The target was a UPF0033 domain-containing protein from Bacillota.

Target sequence: MVDARGFSCPMPVVMTKKEIEKTKAAQLEVMVDNKVSVENITRFAQNIGYSVEVVKEGEDFKLKLKK

Starting nanobody, numbered sequentially along the chain: QVQLVESGGGMVQPGGSLRLSCAASGFTFSDSADSWVRRAPGKGPEWVSTIYDGTGFTSYAESVEGRFTISRDNAKNTLYLQMNSLKPEDTALYYCAKYYLLSERSFEVYWGQGTQVTVSS

Computed backbone of the complex, before any changes:
Amino acid sequence: MVDARGFSCPMPVVMTKKEIEKTKAAQLEVMVDNKVSVENITRFAQNIGYSVEVVKEGEDFKLKLKK
Amino acid sequence: QVQLVESGGGMVQPGGSLRLSCAASGFTFSDSADSWVRRAPGKGPEWVSTIYDGTGFTSYAESVEGRFTISRDNAKNTLYLQMNSLKPEDTALYYCAKYYLLSERSFEVYWGQGTQVTVSS
């Protein structure tokens, strides 16, 4: 799981990319606290072959990345 | 010592184009993100665009998507922003920034001094 809450562009995508590269995980959860990060991580993840489910958790967003 | 120097700003009429450059010195990258951030008069910083290391993946703020193109020449260690169809609202001081992830939750960022873009008739 990547917790990118409290970070603004470009850091949520950078943190997500690094975790994927390190673990090569087929499934990953990412927490963010703004819609721009949701959009950017979603586009990034889809570009590299993941599907993305977005779950709103209070004021936060959980992104579930799956290959 | 890392140094970033922006250039290419100036005055242009609405609908015009400019290309900004950011020359980096003092290091090379294997794991960085490069961004353009702008600050309009009386406003806080607004993220404009990022190019990510390795894949060439790029992202843009909604307000500039389709008009601006970020690119990078790794051999020259230089970041670019091609700005087309410029509008008065694009008037701002444009900064380049280089981000390095130090750990899972910490990073360093290096900023240039900025280059002024003014769009007016």

All structures and binding changes here were predicted by computation, not measured.

Trial 1 combined p.Phe57Trp and p.Tyr99Leu, and the predicted change in binding was a decrease from the starting template. In CDR2, Phe57 had rested against target Arg43, Phe44 and Asn47, whereas the bulkier tryptophan kept only Phe44. Leu99 in CDR3 still reached target Pro10 and Met11. Elsewhere, binder Phe107 gained target Met15 and binder Ala33 lost Pro10.

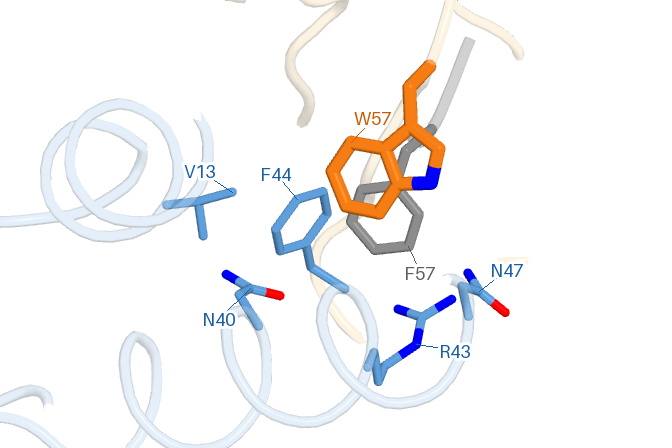
Substitution p.Phe57Trp, with the old side chain gray, the new one orange and target residues, including Arg43, Phe44 and Asn47, blue. Only one of the repeated predictions is pictured each time, with dashes for its possible hydrogen bonds; only those that persist from model to model count as bonds in the text.

Trial 2 introduced p.Asp31Asn and p.Ser59Tyr. Judged against the template, the variant's predicted hold was far looser. Asp31 in CDR1 had formed a salt bridge with target Lys18, and Ser59 in CDR2 had grazed target Asn40. The variant could not be placed reliably, so lost charge and crowding were only possible causes.

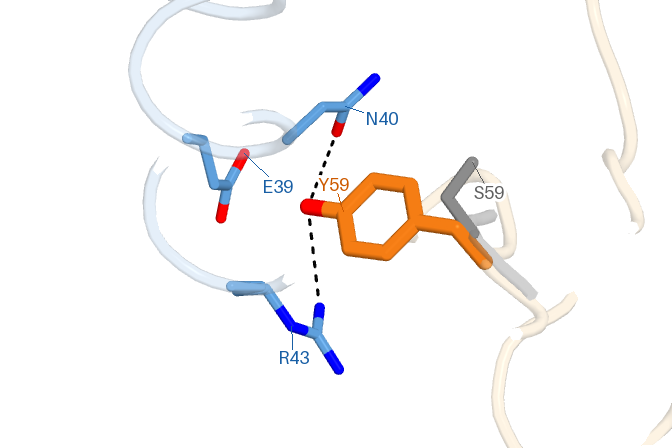
Substitution p.Ser59Tyr beside target Glu39, Asn40 and Arg43.

In trial 3, p.Tyr99Trp with p.Arg105Val left predicted affinity greatly diminished. Binder Tyr99 had covered target Pro10 and Met11, while binder Arg105 had lain against target Phe7 and hydrogen-bonded to the Asp3 backbone. A valine side chain cannot make that bond, although the new contacts were too uncertain to interpret.

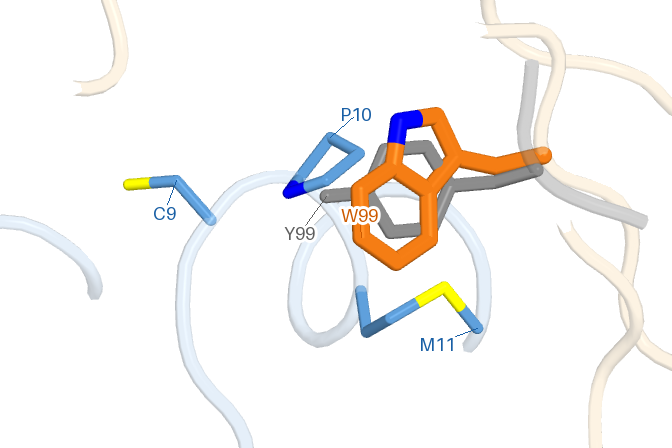
Substitution p.Tyr99Trp with target Cys9, Pro10 and Met11.

In trial 4, the p.Tyr52Phe variant was predicted to bind much less tightly than the template. Either ring at this CDR2 position contacted target Pro10, Val13 and Val14, and binder Ser59 even gained a hydrogen bond to target Asn40. The hydroxyl apparently mattered, but the contacts did not show why.

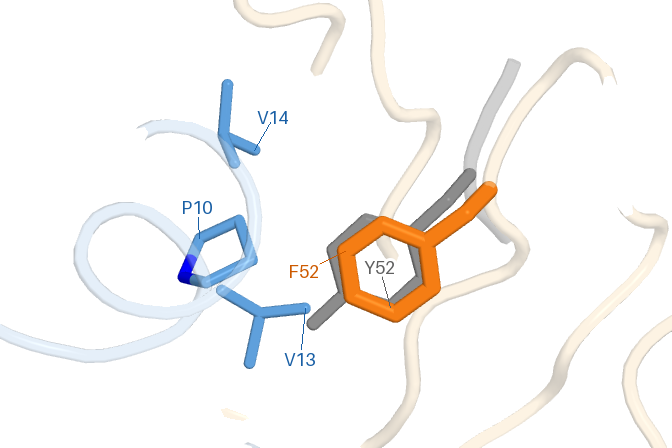
Substitution p.Tyr52Phe near target Pro10, Val13 and Val14.

For p.Asp31Gln and p.Arg105Tyr in trial 5, the computed change in binding was a decrease. Neither new residue held a stable contact, so the salt bridge to target Lys18 disappeared, as did the arginine's interactions with target Asp3 and Phe7. A new contact between binder Ser32 and target Val14 apparently did not compensate.

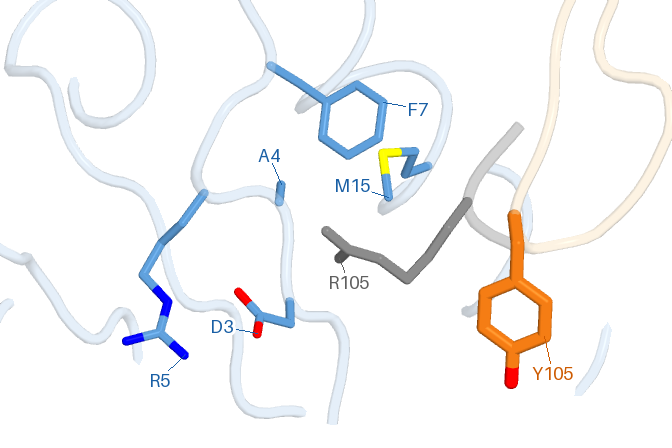
Substitution p.Arg105Tyr with target Asp3, Arg5 and Phe7.

Trial 6 paired p.Asp53Gln with p.Leu101Asp, and the modelled hold was far looser than the template's. The backbone of binder Asp53 had hydrogen-bonded to target Lys17, and Leu101 in CDR3 had leaned on target Val14 and Lys18. No dependable arrangement emerged, but burying a carboxylate beside the nonpolar Val14 would plausibly be costly.

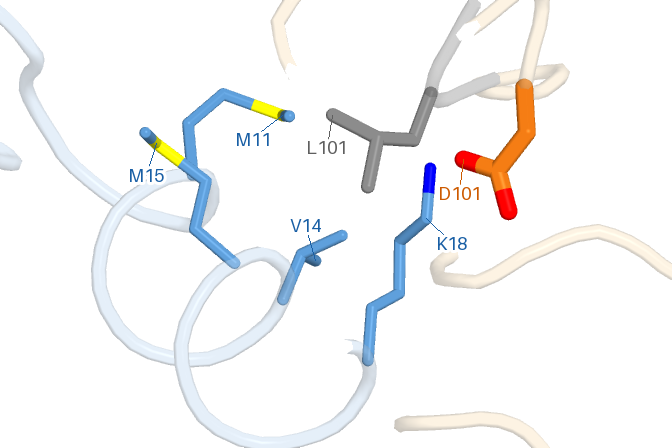
Substitution p.Leu101Asp among target Met11, Val14, Met15 and Lys18.

With p.Thr50Ser and p.Phe57His in trial 7, predicted affinity was roughly retained, and the starting design remained the template. In CDR2, the smaller Ser50 only brushed target Pro10, against which threonine had packed. His57 kept target Arg43 and Phe44 but lost Asn47, while binder Asp31 added packing against target Lys18.

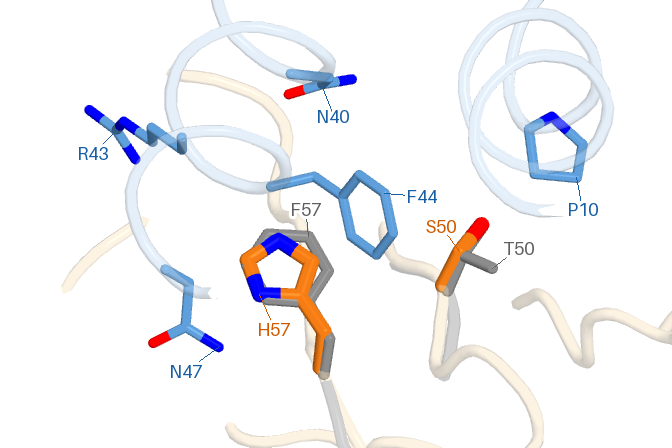
Substitutions p.Thr50Ser and p.Phe57His with target Pro10, Arg43, Phe44 and Asn47.

In trial 8, the variant carrying p.Gly56Asp and p.Leu101Met was predicted to bind more tightly than the template. Binder Met101 kept leucine's contacts with target Val14 and Lys18 and added Met11 and Met15, suggesting that a longer, flexible, nonpolar chain suited this helical surface. Position 56 in CDR2 made no lasting contact before or after, but neighbouring Thr55 now met target Lys17, so either substitution could have contributed. Both entered the template.

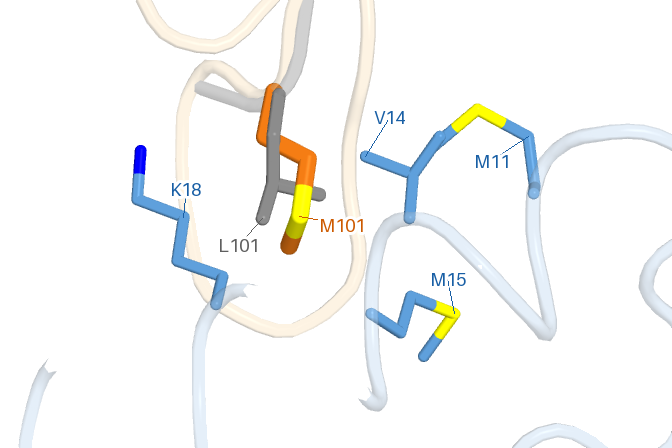
Substitution p.Leu101Met among target Met11, Val14, Met15 and Lys18.

Trial 9 tested p.Met101Leu with p.Phe107Tyr and gave essentially no change in predicted binding. The restored leucine lost target Met11 but kept Val14, Met15 and Lys18. Tyr107 in CDR3 sat against target Phe7 and Met11, as phenylalanine had. The substitutions may have been neutral or may have offset each other, and neither was kept.

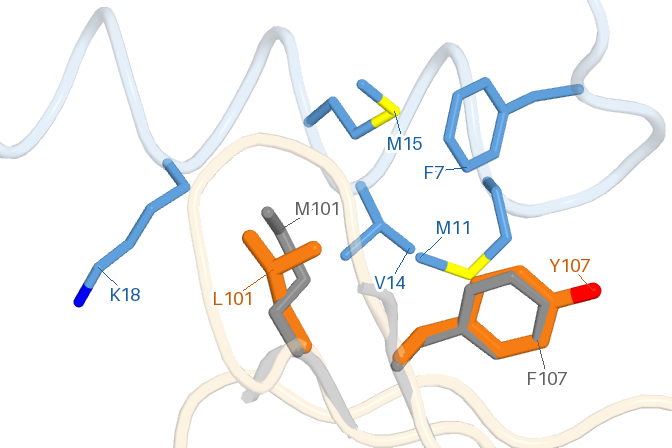
Substitutions p.Met101Leu and p.Phe107Tyr with target Phe7, Met11, Val14 and Met15.

Trial 10 introduced p.Thr55Gln and p.Met101Trp. Compared with the template, the expected hold was much looser. Binder Gln55 only skimmed target Lys17 and Ile48, while Trp101 reached the same residues as methionine. The salt bridges from binder Asp31 to target Lys18 and from binder Glu104 to target Lys22 were lost, perhaps because the large indole displaced the loops.

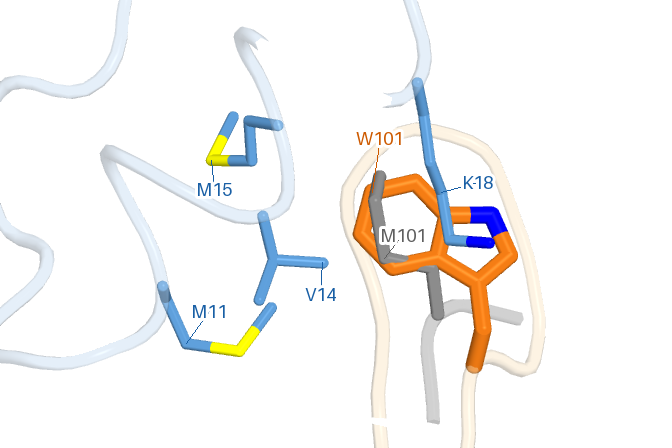
Substitution p.Met101Trp beside target Met11, Val14, Met15 and Lys18.

In trial 11, p.Ser59Thr left computed affinity about level with the template. Threonine, with its extra methyl group, turned a glancing contact with target Asn40 into closer packing. This brought no evident benefit and was not carried forward.

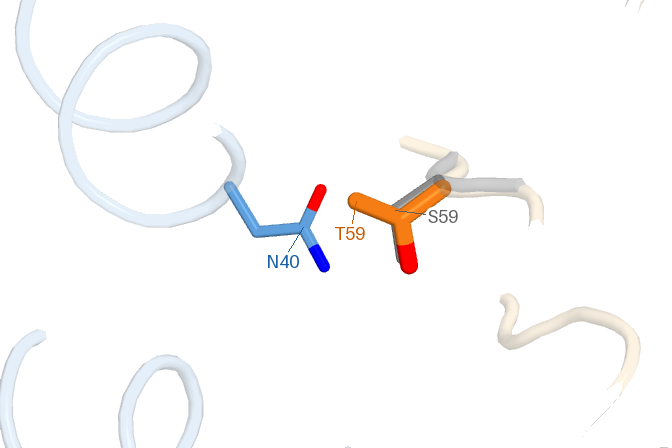
Substitution p.Ser59Thr next to target Asn40.

In trial 12, the complex containing p.Asp31Tyr and p.Ala33Phe was predicted to be far less tight. In CDR1, Tyr31 gave up the salt bridge and scarcely reached target Lys18. Phe33 pressed against target Pro10, Met11 and Val14, where alanine had only grazed Pro10 and Val14. The ring may have crowded this patch, though its effect could not be separated from the lost charge.

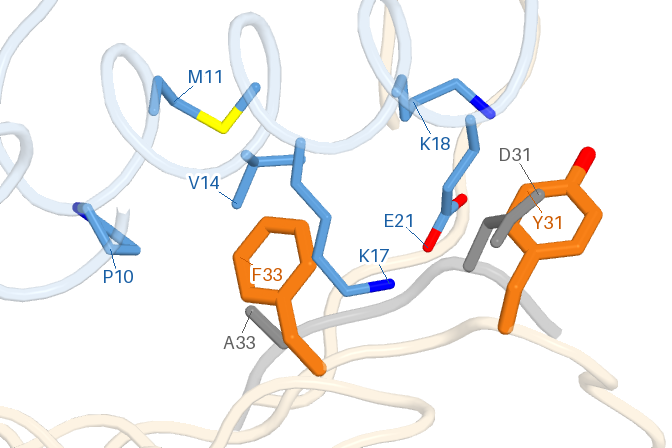
Substitutions p.Asp31Tyr and p.Ala33Phe with target Pro10, Met11, Val14 and Lys18.

For p.Phe57Tyr in trial 13, the modelled change in binding was a decrease. Tyrosine kept the contacts with target Arg43, Phe44 and Asn47 and added a hydrogen bond to the Phe44 backbone. Binder Asp31 also ceased to lie near the like charge of target Glu21. Neither change explained the result, although stripping water from the hydroxyl may have cost more than the bond returned.

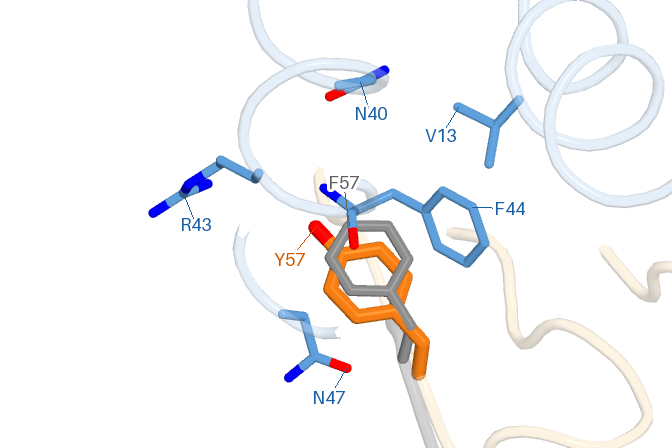
Substitution p.Phe57Tyr near target Arg43, Phe44 and Asn47.

Trial 14 introduced p.Asp53Pro. Judged against the template, the predicted hold was firmer. Proline preserved this CDR2 position's backbone hydrogen bond to target Lys17, while binder Asp31 lost both its salt bridge with target Lys18 and its proximity to Glu21. The contacts offered no clear cause, but proline restricts the backbone and may have steadied the loop. It joined the template.

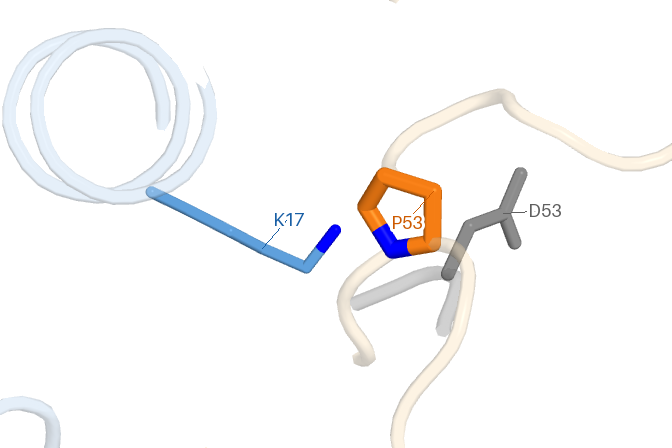
Substitution p.Asp53Pro next to target Lys17.

With p.Ala33Met and p.Tyr99Ile in trial 15, expected affinity fell sharply. Binder Ala33 had lightly touched target Pro10 and Val14, and binder Tyr99 had lain over Pro10 and Met11. The variant's placement was uncertain, but a longer chain at 33 or a branched one replacing the flat ring could have spoiled the fit.

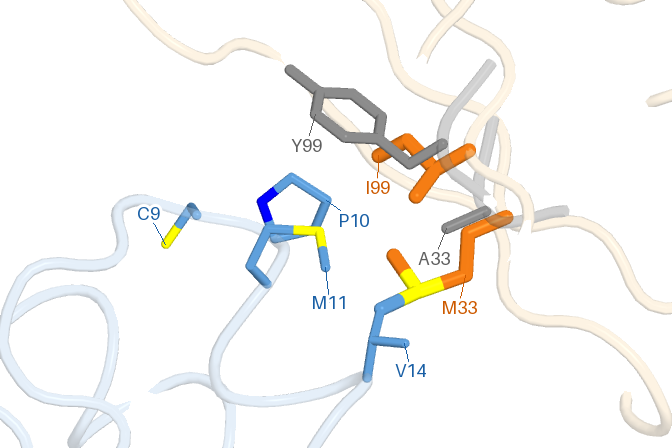
Substitutions p.Ala33Met and p.Tyr99Ile with target Cys9, Pro10, Met11 and Val14.

In trial 16, the variant with p.Tyr99Trp and p.Glu104Trp was computed to bind far less tightly than the template. Binder Trp99 still contacted target Pro10 and Met11. Glu104 in CDR3 had formed a salt bridge with target Lys22, despite lying near Glu19, whereas Trp104 found no stable partner. The lost bridge, the added bulk at 99, or both could have been responsible.

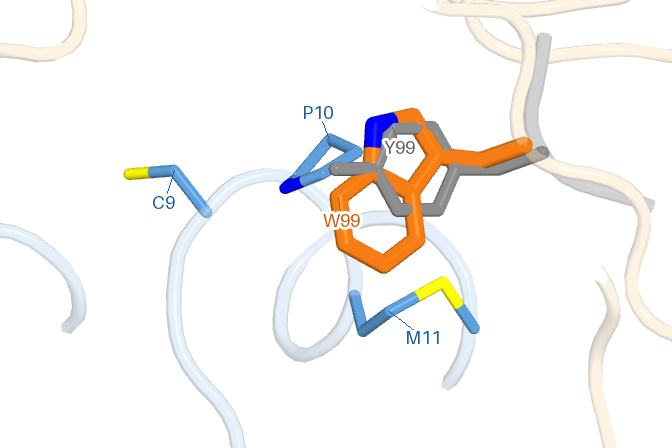
Substitution p.Tyr99Trp beside target Cys9, Pro10 and Met11.

Trial 17 combined p.Phe57His and p.Phe107Tyr, and the predicted change in binding was an increase. Binder His57 kept target Phe44 but lost Arg43 and Asn47, Tyr107 retained target Phe7 and Met11, and binder Tyr52 lost target Pro10. These contacts did not account for the gain. Each substitution had earlier appeared in a neutral pair on another template, so neither could be credited alone. Both were kept.

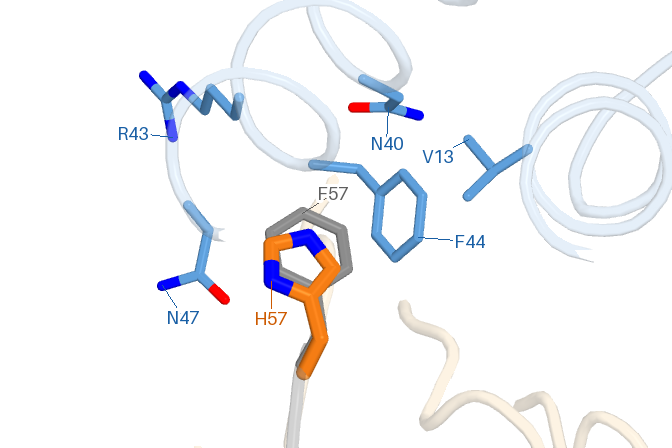
Substitution p.Phe57His near target Arg43, Phe44 and Asn47.

The best design carried p.Asp53Pro, p.Gly56Asp, p.Phe57His, p.Leu101Met and p.Phe107Tyr. It was predicted to bind far better than the starting nanobody, and its interface was modelled with confidence.

Final sequence: QVQLVESGGGMVQPGGSLRLSCAASGFTFSDSADSWVRRAPGKGPEWVSTIYPGTDHTSYAESVEGRFTISRDNAKNTLYLQMNSLKPEDTALYYCAKYYMLSERSYEVYWGQGTQVTVSS

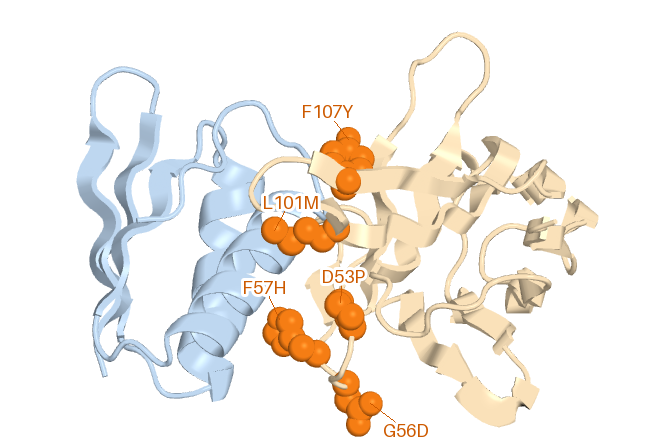
The final complex, with the target pale blue, the binder pale orange and side chains differing from the start as orange spheres.

Overall, the predictions favored close nonpolar coverage of target Phe7, Pro10, Met11, Val13, Val14 and Met15. The binder supplied it through tyrosines at 52 and 99, a flexible aliphatic chain at 101, phenylalanine or tyrosine at 107, and small residues at 33 and 50. In CDR2, they favored proline at 53, near target Lys17, and a compact ring, histidine or phenylalanine, at 57 against target Phe44. Around this core, binder Arg105 engaged target Asp3 and Phe7, and binder Glu104 paired with target Lys22. Framework Trp47 met target Cys9 and Val36, and framework Glu65 paired with target Arg43, though neither was varied.

The clearest things to avoid, on these predictions, were removing the hydroxyl from binder Tyr52 and adding one to Phe57. Paired substitutions argued less directly against bulk at binder positions 33 and 59, tryptophan at 57 or 101, aspartate at 101, and replacing Asp31, Tyr99, Glu104 or Arg105. Extra contacts alone were a poor guide to tighter predicted binding.